Q: A tyrosine at the end of a helix, between an arginine and a glycine, marks the site on this target, a GNAT family N-acetyltransferase from Acidithiobacillus.

The target sequence is: MHFAFAPLCRKQPRDNFQCGEAELERWIKEKALQQQKKGLSRTFALLDDEHPEVMVGFYSLSADSLSPSVFPDQFSHQYPSQYPIPAIRLVRLARHNEYKGKRIGGLLLIDALKCSVDSSKKIGVAVIVVDAKTFTAKNFYQRYGFRIFPDNSMMLWMRIKDAELTLAPITETPAL

The starting minibinder is: SRERAIRIQVYLFSLAAEIPDEELRRIIDDLKKEVGDDELNQKVLDHFDVLLDHFEKIEKEDRERYGEQ

Predicted complex (target, then binder):
């Protein structure tokens, strides 16, 4: 299998995407391109050269900012109180059911971290944030070094510096 | 190749949730023998020990902060 990431475009196969979450399936089919054109999110598709009729998975990133008060004090005390912490939010991450058991979620997440680190070199971004809708999703993100917020255990974050540390041996951007 | 190196890293993360760090470090040592001379694969494997040390430090800090027994 030879996987490649590409920015979402109209030519990619989306109509038969099945991940087991009806809202995500509808969103990638009907909303994702429109939201991208409006600048609400950026979506990246994972493709398989051997199965060009199937989108293996996707992830979506959006800009965000958070109050310093939601973070642990060790992190937030280095910023002025009330200064919004600039963030990239991993808004969506899904893989096709036919690729279950092939660790596609990990491939998607690693590329999302890479894209976030690359973006942080062009604009101010301090953290990556994600909402876990299930305990399984929470455990998945924690496996990759995401930390819970003190007052919301289903929302997780990672410093851009920690993403850089994770990616250090793998620093090049995938072909566009 | 880069894709193989990323798959190794993803595999190690999946194991980190299931087994103790000491056992994972032994698996990393075995994988270093298996992947041979590939520089990128060797860098990923060597670096994962660094990541484990980092996460252990963070976990220790969290335990001390949350009022460990």
């Amino acid at each position: 299998m030879h996987f490649a990431f590409a920015p979402l475009c109209r030519k990619q196969p989306r109509d038969n995407f099945q991940c087991g979450e009806a809202e995500l399936e509808r969103w990638i089919k009907e909303k994702a391109l429109q939201q991208q054109k409006k600048g609400l999110s950026r979506t990246f598709a994972l493709l398989d050269d051997e199965h060009p009729e199937v989108m293996v998975g996707f992830y979506s990133l959006s800009a965000d900012s958070l109050s310093p008060s939601v973070f642990p004090d060790q992190f937030s005390h280095q910023y002025p109180s009330q200064y919004p912490i600039p963030a990239i939010r991993l808004v969506r991450l899904a893989r096709h059911n036919e690729y279950k058991g092939k660790r596609i979620g990990g491939l998607l997440l690693i590329d999302a971290l890479k894209c976030s680190v690359d973006s942080s070199k062009k604009i101010g971004v301090a953290v990556i944030v994600v909402d876990a809708k299930t305990f399984t999703a929470k455990n998945f993100y924690q496996r990759y070094g995401f930390r819970i917020f003190p007052d919301n255990s289903m929302m997780l974050w990672m410093r851009i510096k920690d993403a850089e540390l994770t990616l250090a041996p793998i620093t090049e951007t995938p072909a566009l | 190749s880069r894709e193989r190196a990323i798959r190794i890293q993803v595999y190690l993360f999946s194991l980190a949730a299931e087994i103790p760090d000491e056992e994972l470090r032994r698996i990393i040592d075995d994988l270093k023998k298996e992947v041979g001379d590939d520089e990128l694969n060797q860098k990923v494997l060597d670096h994962f020990d660094v990541l484990l040390d980092h996460f252990e430090k963070i976990e220790k800090e969290d335990r001390e902060r949350y009022g460990e027994q």

How do they meet?

A: The structures and binding outcomes here are all computed, and none has been measured. The binder's first helix lies against the target's Arg103, Ile110, Arg143, Ile170 and that tyrosine, Tyr144. Its third helix meets the target's Gly145, Arg147, Leu165 and Pro169. Replacements are always in the binder, which has 69 residues, so any higher number belongs to the target.

Q: Binder Ala17 rests against target Arg143. What does A17G do?

A: Predicted binding is improved, and this variant becomes the current lead. Gly17 has no lasting contact with the target, so the contacts do not explain the gain.

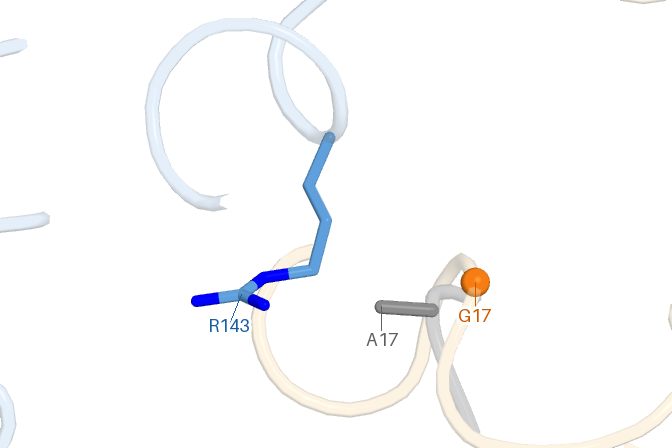
A17G near target Arg143, with the old side chain in gray, the new residue in orange and the target in blue. Here and below, any dashes link polar atoms that lie close in one sampled model; some don't hold up in repeat predictions, and the text doesn't count them.

Q: In the third helix, Phe55 leans on Gly145 and Glu61 grazes Gln74. What about F55V/E61L?

A: Predicted binding is greatly reduced. Neither new residue holds a target contact. Valine may be too short to reach Gly145, though the two replacements cannot be judged separately.

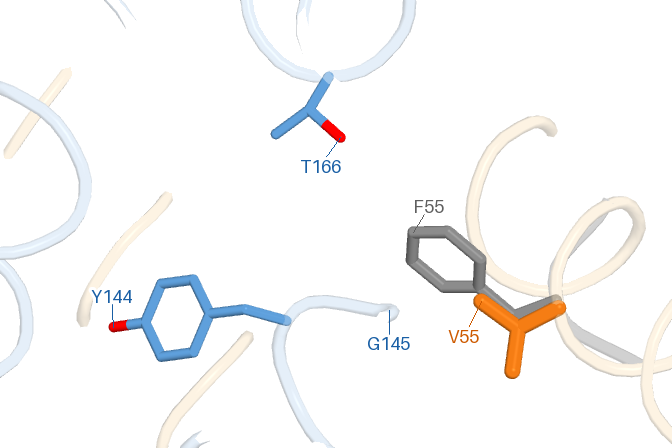
F55V beside target Tyr144, Gly145 and Thr166.

Q: I6H/R7Y/F55K changes residues that touch the target's Ile170, Phe3 and Gly145, respectively. How does it fare?

A: It is predicted to destabilize the complex strongly. The binder shifts: His6 meets Thr173, Tyr7 has no steady partner, and Lys55 hydrogen-bonds to the Arg143 backbone. Losing hydrophobic side chains at 6 and 55 may cost more than that bond returns.

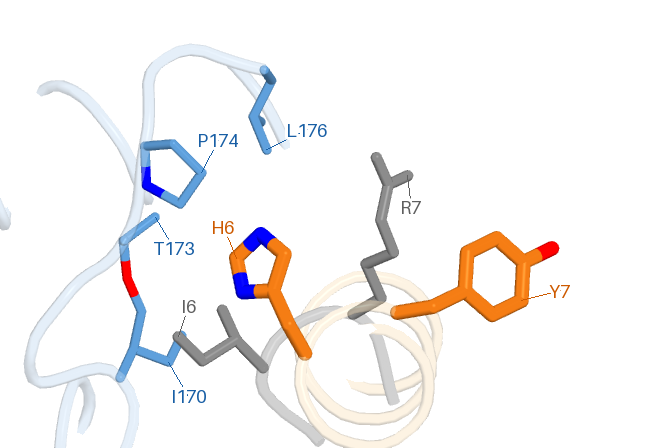
I6H and R7Y near target Ile170, Thr173, Pro174 and Leu176, with the old binder laid onto the new pose.

Q: And I58V/E59Q? Ile58 sits against Arg147, while Glu59 has no regular partner.

A: Predicted binding is improved, and both replacements join A17G in the current lead. Val58 touches Gly145 as well as Arg147, and Gln59 reaches Gln142. The binder repositions, moving the hydrogen bond of Gln9 from the Thr166 backbone to that of Leu167. A smaller side chain and the loss of a charge may together let the third helix settle better.

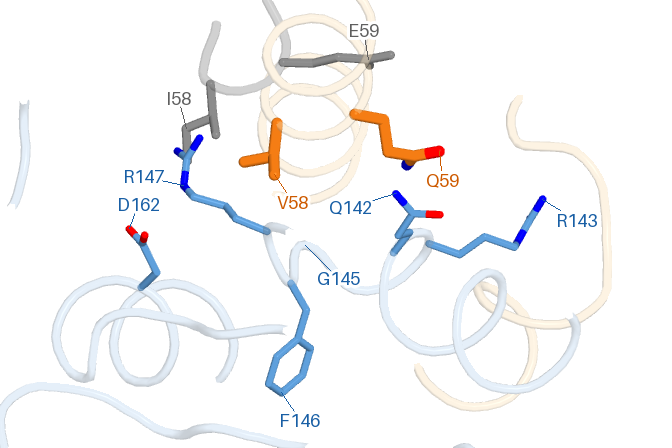
I58V and E59Q among target Gln142, Arg143, Gly145 and Arg147.

Q: Arg7 is now free of the target, and Arg65 lies near the like-charged Arg147. Phe13 nestles among Gly106, Leu109, Ile110, Leu113, Tyr144 and Thr166. What follows from R7M/F13Y/R65N?

A: Predicted binding is sharply reduced. Met7 and Asn65 make no lasting contacts. Tyr13 hydrogen-bonds to the backbones of Thr166 and Leu167 but leaves Gly106, Leu109 and Leu113. Its hydroxyl may draw the ring out of that hydrophobic pocket, although the other replacements could contribute.

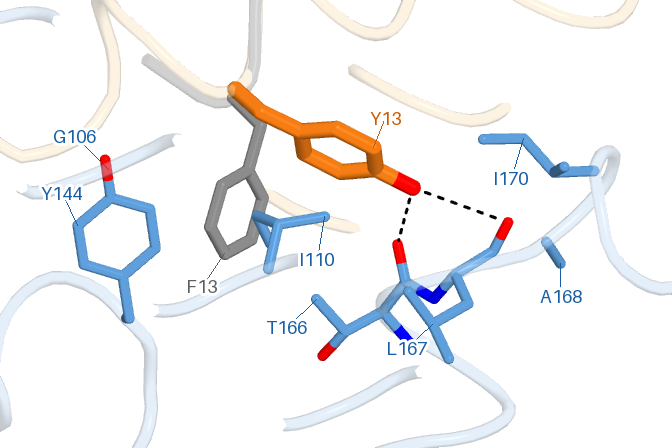
F13Y with target Gly106, Ile110, Tyr144, Thr166 and Leu167.

Q: Q9D/F13Y/L15R also alters that phenylalanine. Gln9 touches Ile110 and Ile170 and bonds to the Leu167 backbone, and Leu15 lies along Arg103. What happens?

A: The variant is predicted to destabilize the complex severely. Asp9 keeps only Ile170, Tyr13 again loses the pocket's leucines, and Arg15 puts a positive charge beside Arg103. Repulsion and lost packing are both plausible causes.

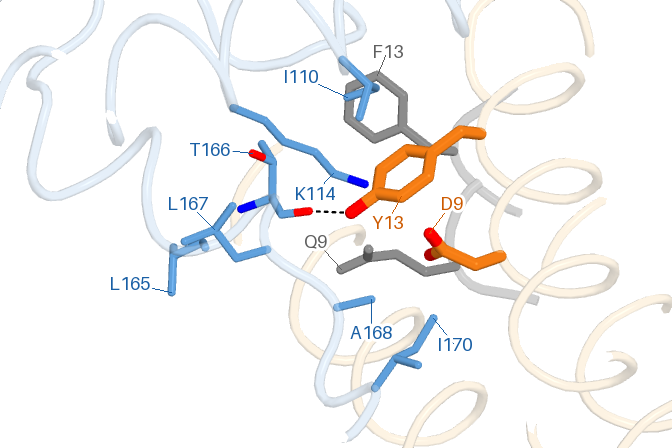
F13Y and Q9D near target Ile110, Thr166, Leu167 and Ile170.

Q: Gln59 meets Gln142, Glu61 forms a salt bridge with Arg147, and Tyr66 covers Ile148 and Pro150. What does Q59L/E61S/Y66H do?

A: It brings a large reduction in predicted binding. Leu59 and His66 lose hold of the target, Ser61 only brushes Gln74, and the binder shifts. The original residues probably help anchor this end of the third helix.

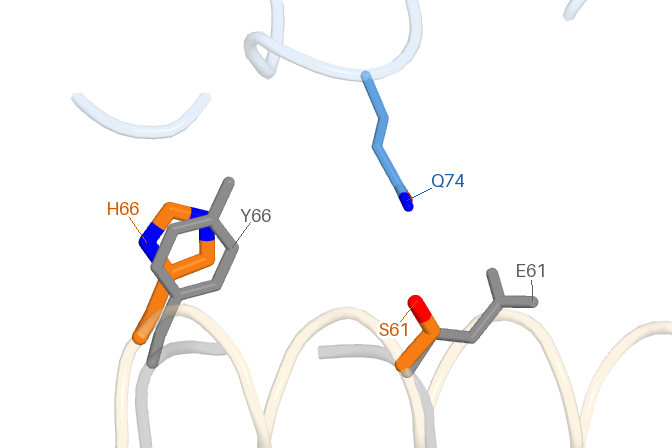
Y66H and E61S with target Gln74, the old binder overlaid on the new pose.

Q: How about I6E/Q9E/V44L? Ile6, Gln9 and Val44 all touch Ile170, with Ile6 also on Pro174, Gln9 on Ile110 and Leu167, and Val44 on Pro169.

A: Predicted binding is greatly reduced. Glu6 has no steady contact, while Glu9 and Leu44 retain only Ile170. Phe13 also loses part of its pocket. Carboxylates are costly to strip of water, so they likely suit this nonpolar patch poorly.

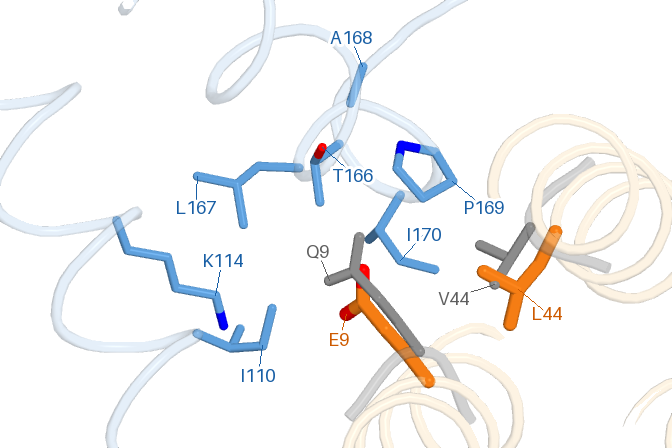
Q9E and V44L near target Ile110, Leu167, Pro169 and Ile170.

Q: What if V44E alone replaces the valine on Pro169 and Ile170?

A: That is predicted to destabilize the complex strongly. Glu44 merely skims both residues, and Gln9 and Phe13 lose some packing too. This single replacement suggests that the proline and isoleucine need a compact, nonpolar neighbour.

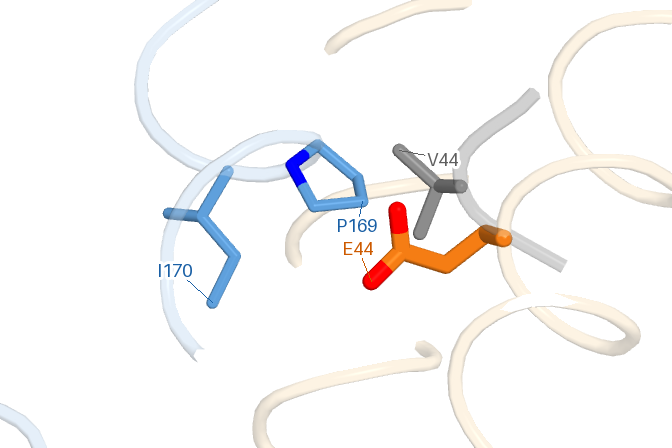
V44E beside target Pro169 and Ile170.

Q: Pro20, in a binder loop, just brushes Arg143. Does P20S matter?

A: Predicted binding is essentially unchanged, and the current lead stays. Ser20 touches Arg143 just as lightly, so this position probably contributes little.

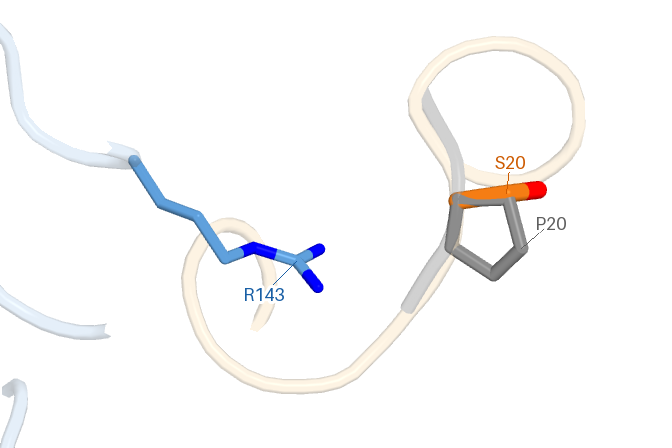
P20S next to target Arg143.

Q: Phe13 occupies its pocket, Ala16 touches Tyr144, and the backbones of Ala16 and Gly17 bond to Arg143 and Tyr144, respectively. What comes of F13H/A16I/G17A?

A: Predicted binding is improved, making this the current lead, with alanine back at 17. His13 keeps Ile110 and the bond from its own backbone to Tyr144, and it hydrogen-bonds to the Thr166 backbone. Ile16 presses against Arg143 and Tyr144, Ala17 meets both of those and Phe140, and binder Asp21 gains a salt bridge to Arg143.

Fuller packing around Tyr144 may offset the pocket contacts that histidine gives up, but no single replacement can take the credit. Since glycine is favored at 17 in the starting design, the preference there may depend on its neighbours.

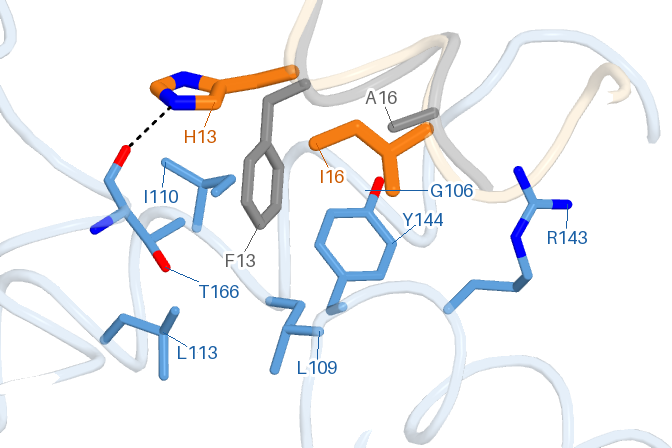
F13H and A16I among target Gly106, Leu109, Ile110, Leu113, Arg143, Tyr144 and Thr166.

Q: His47 bonds to the backbones of Leu165 and Ala168 and lies against both and Pro169. What about H47W?

A: Predicted binding is about unchanged, so histidine stays. Trp47 preserves those contacts, suggesting that either ring, each with a hydrogen-bonding nitrogen, can serve.

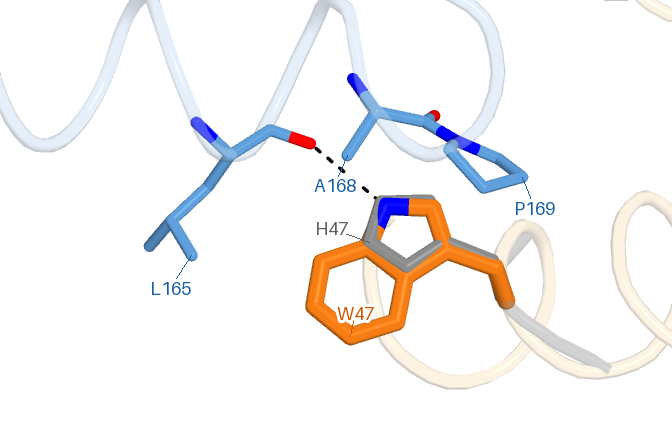
H47W against target Leu165, Ala168 and Pro169.

Q: And I6K/F55M, where Ile6 touches Ile170 and Pro174, and Phe55 touches Tyr144 and Gly145?

A: The pair leaves predicted binding roughly unchanged and is not carried forward. Lys6 keeps both partners, adds Thr173 and bonds to the backbones of Ile170 and Glu172. Met55 retains Tyr144. Both long side chains presumably offer enough nonpolar surface to stand in.

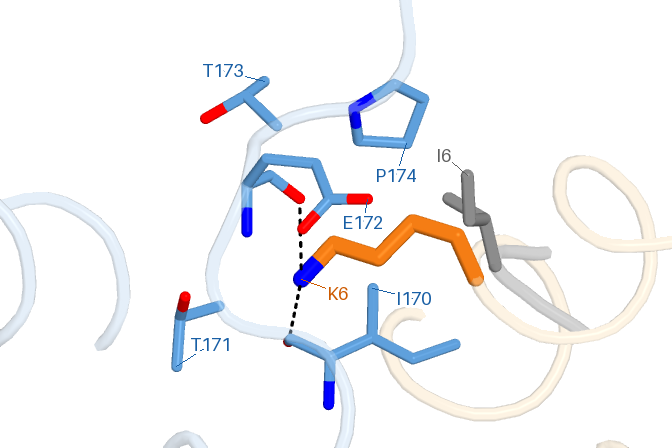
I6K along the target stretch from Ile170 to Pro174.

Q: What does H47R do in place of the histidine on Leu165, Ala168 and Pro169?

A: Predicted binding is reduced. Arg47 keeps Pro169 but gives up the backbone bonds. It forms a salt bridge with Glu172 while binder Arg2 loses its own, so the new bridge probably adds little in compensation.

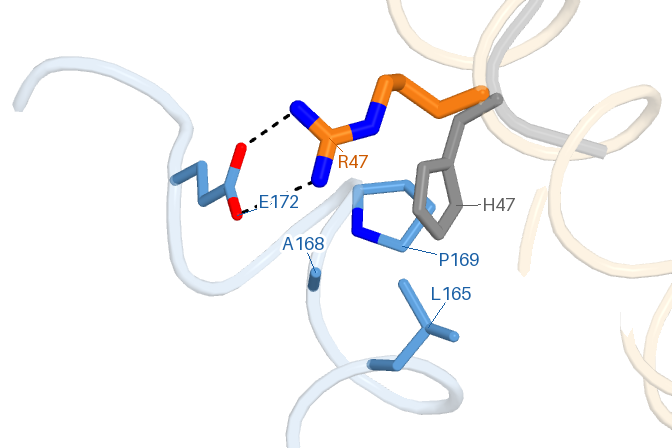
H47R with target Leu165, Ala168, Pro169 and Glu172.

Q: Tyr11 grazes Arg103, Val44 rests on Pro169 and Ile170, and Asp62 touches Arg147 and bonds to the Ile148 backbone. How does Y11R/V44Y/D62H fare?

A: It is predicted to destabilize the complex greatly. Arg11 has no steady partner, and Tyr44 keeps only Pro169. His62 touches Ile148 but bonds to Gln142 instead. Extra bulk at 44 and the loss of an acid near Arg147 may both hurt.

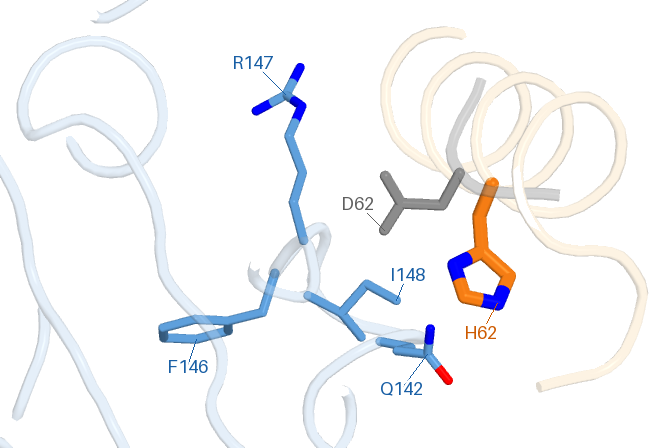
D62H near target Gln142, Phe146, Arg147 and Ile148.

Q: Ser14 touches Arg103 and hydrogen-bonds to it. What does S14T change?

A: Predicted binding is practically unchanged, and serine remains. Thr14 keeps the bond and also reaches Leu107. The hydroxyl they share likely makes them interchangeable.

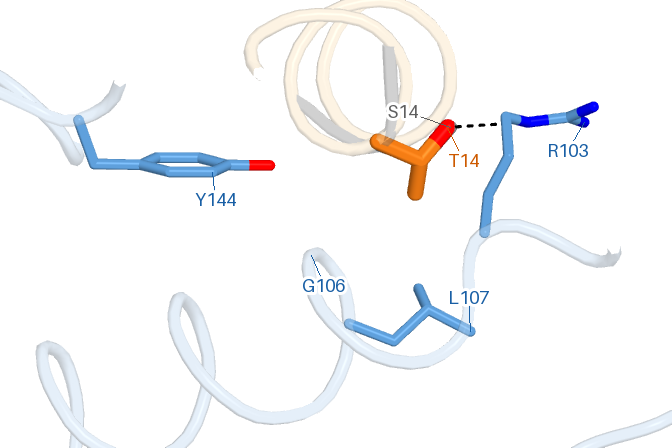
S14T with target Arg103, Gly106, Leu107 and Tyr144.

Q: Which design comes out best overall?

A: It is the one carrying F13H/A16I/I58V/E59Q, with position 17 back at its original alanine. Its predicted binding is greatly improved over the start, and its interface is modelled with confidence.

Its sequence is: SRERAIRIQVYLHSLIAEIPDEELRRIIDDLKKEVGDDELNQKVLDHFDVLLDHFEKVQKEDRERYGEQ

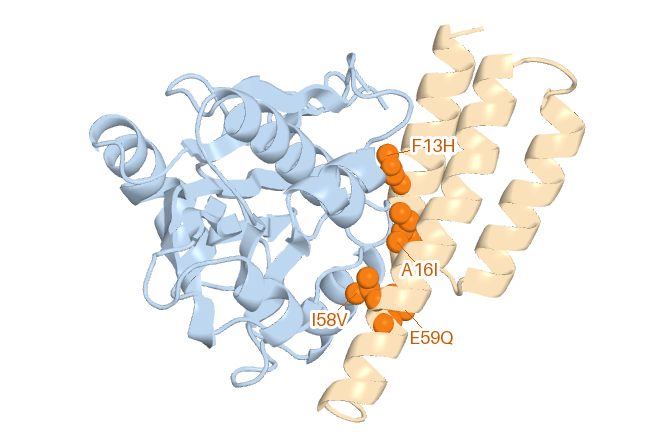
The whole final complex, with the target pale blue, the binder pale orange and the side chains that differ from the start as orange spheres.

Q: What does this target want from a binder?

A: The predictions favor two helices that cover its nonpolar patches and hydrogen-bond to its exposed backbone. In the first, they favor His13, Ile16 and Ala17 as a set around target Tyr144, and a small hydroxyl side chain at 14 for Arg103. Near Ile170, they favor neutral Gln9 and a side chain at 6 with ample nonpolar surface, such as isoleucine or, alongside Met55, lysine.

In the third helix, they favor compact valine at 44, a hydrogen-bonding ring at 47, and phenylalanine or methionine at 55. Val58 and Gln59 help as a pair, while Glu61, Asp62 and Tyr66 hold the target from Arg147 to Pro150.

The clearest things to avoid are glutamate at 44 and arginine at 47. Less certainly, because they appear only in combinations, the predictions disfavor acids at 6 and 9, tyrosine at 13, arginine facing Arg103, larger residues at 44, valine or lysine at 55, and stripping the contacts from the end of the third helix.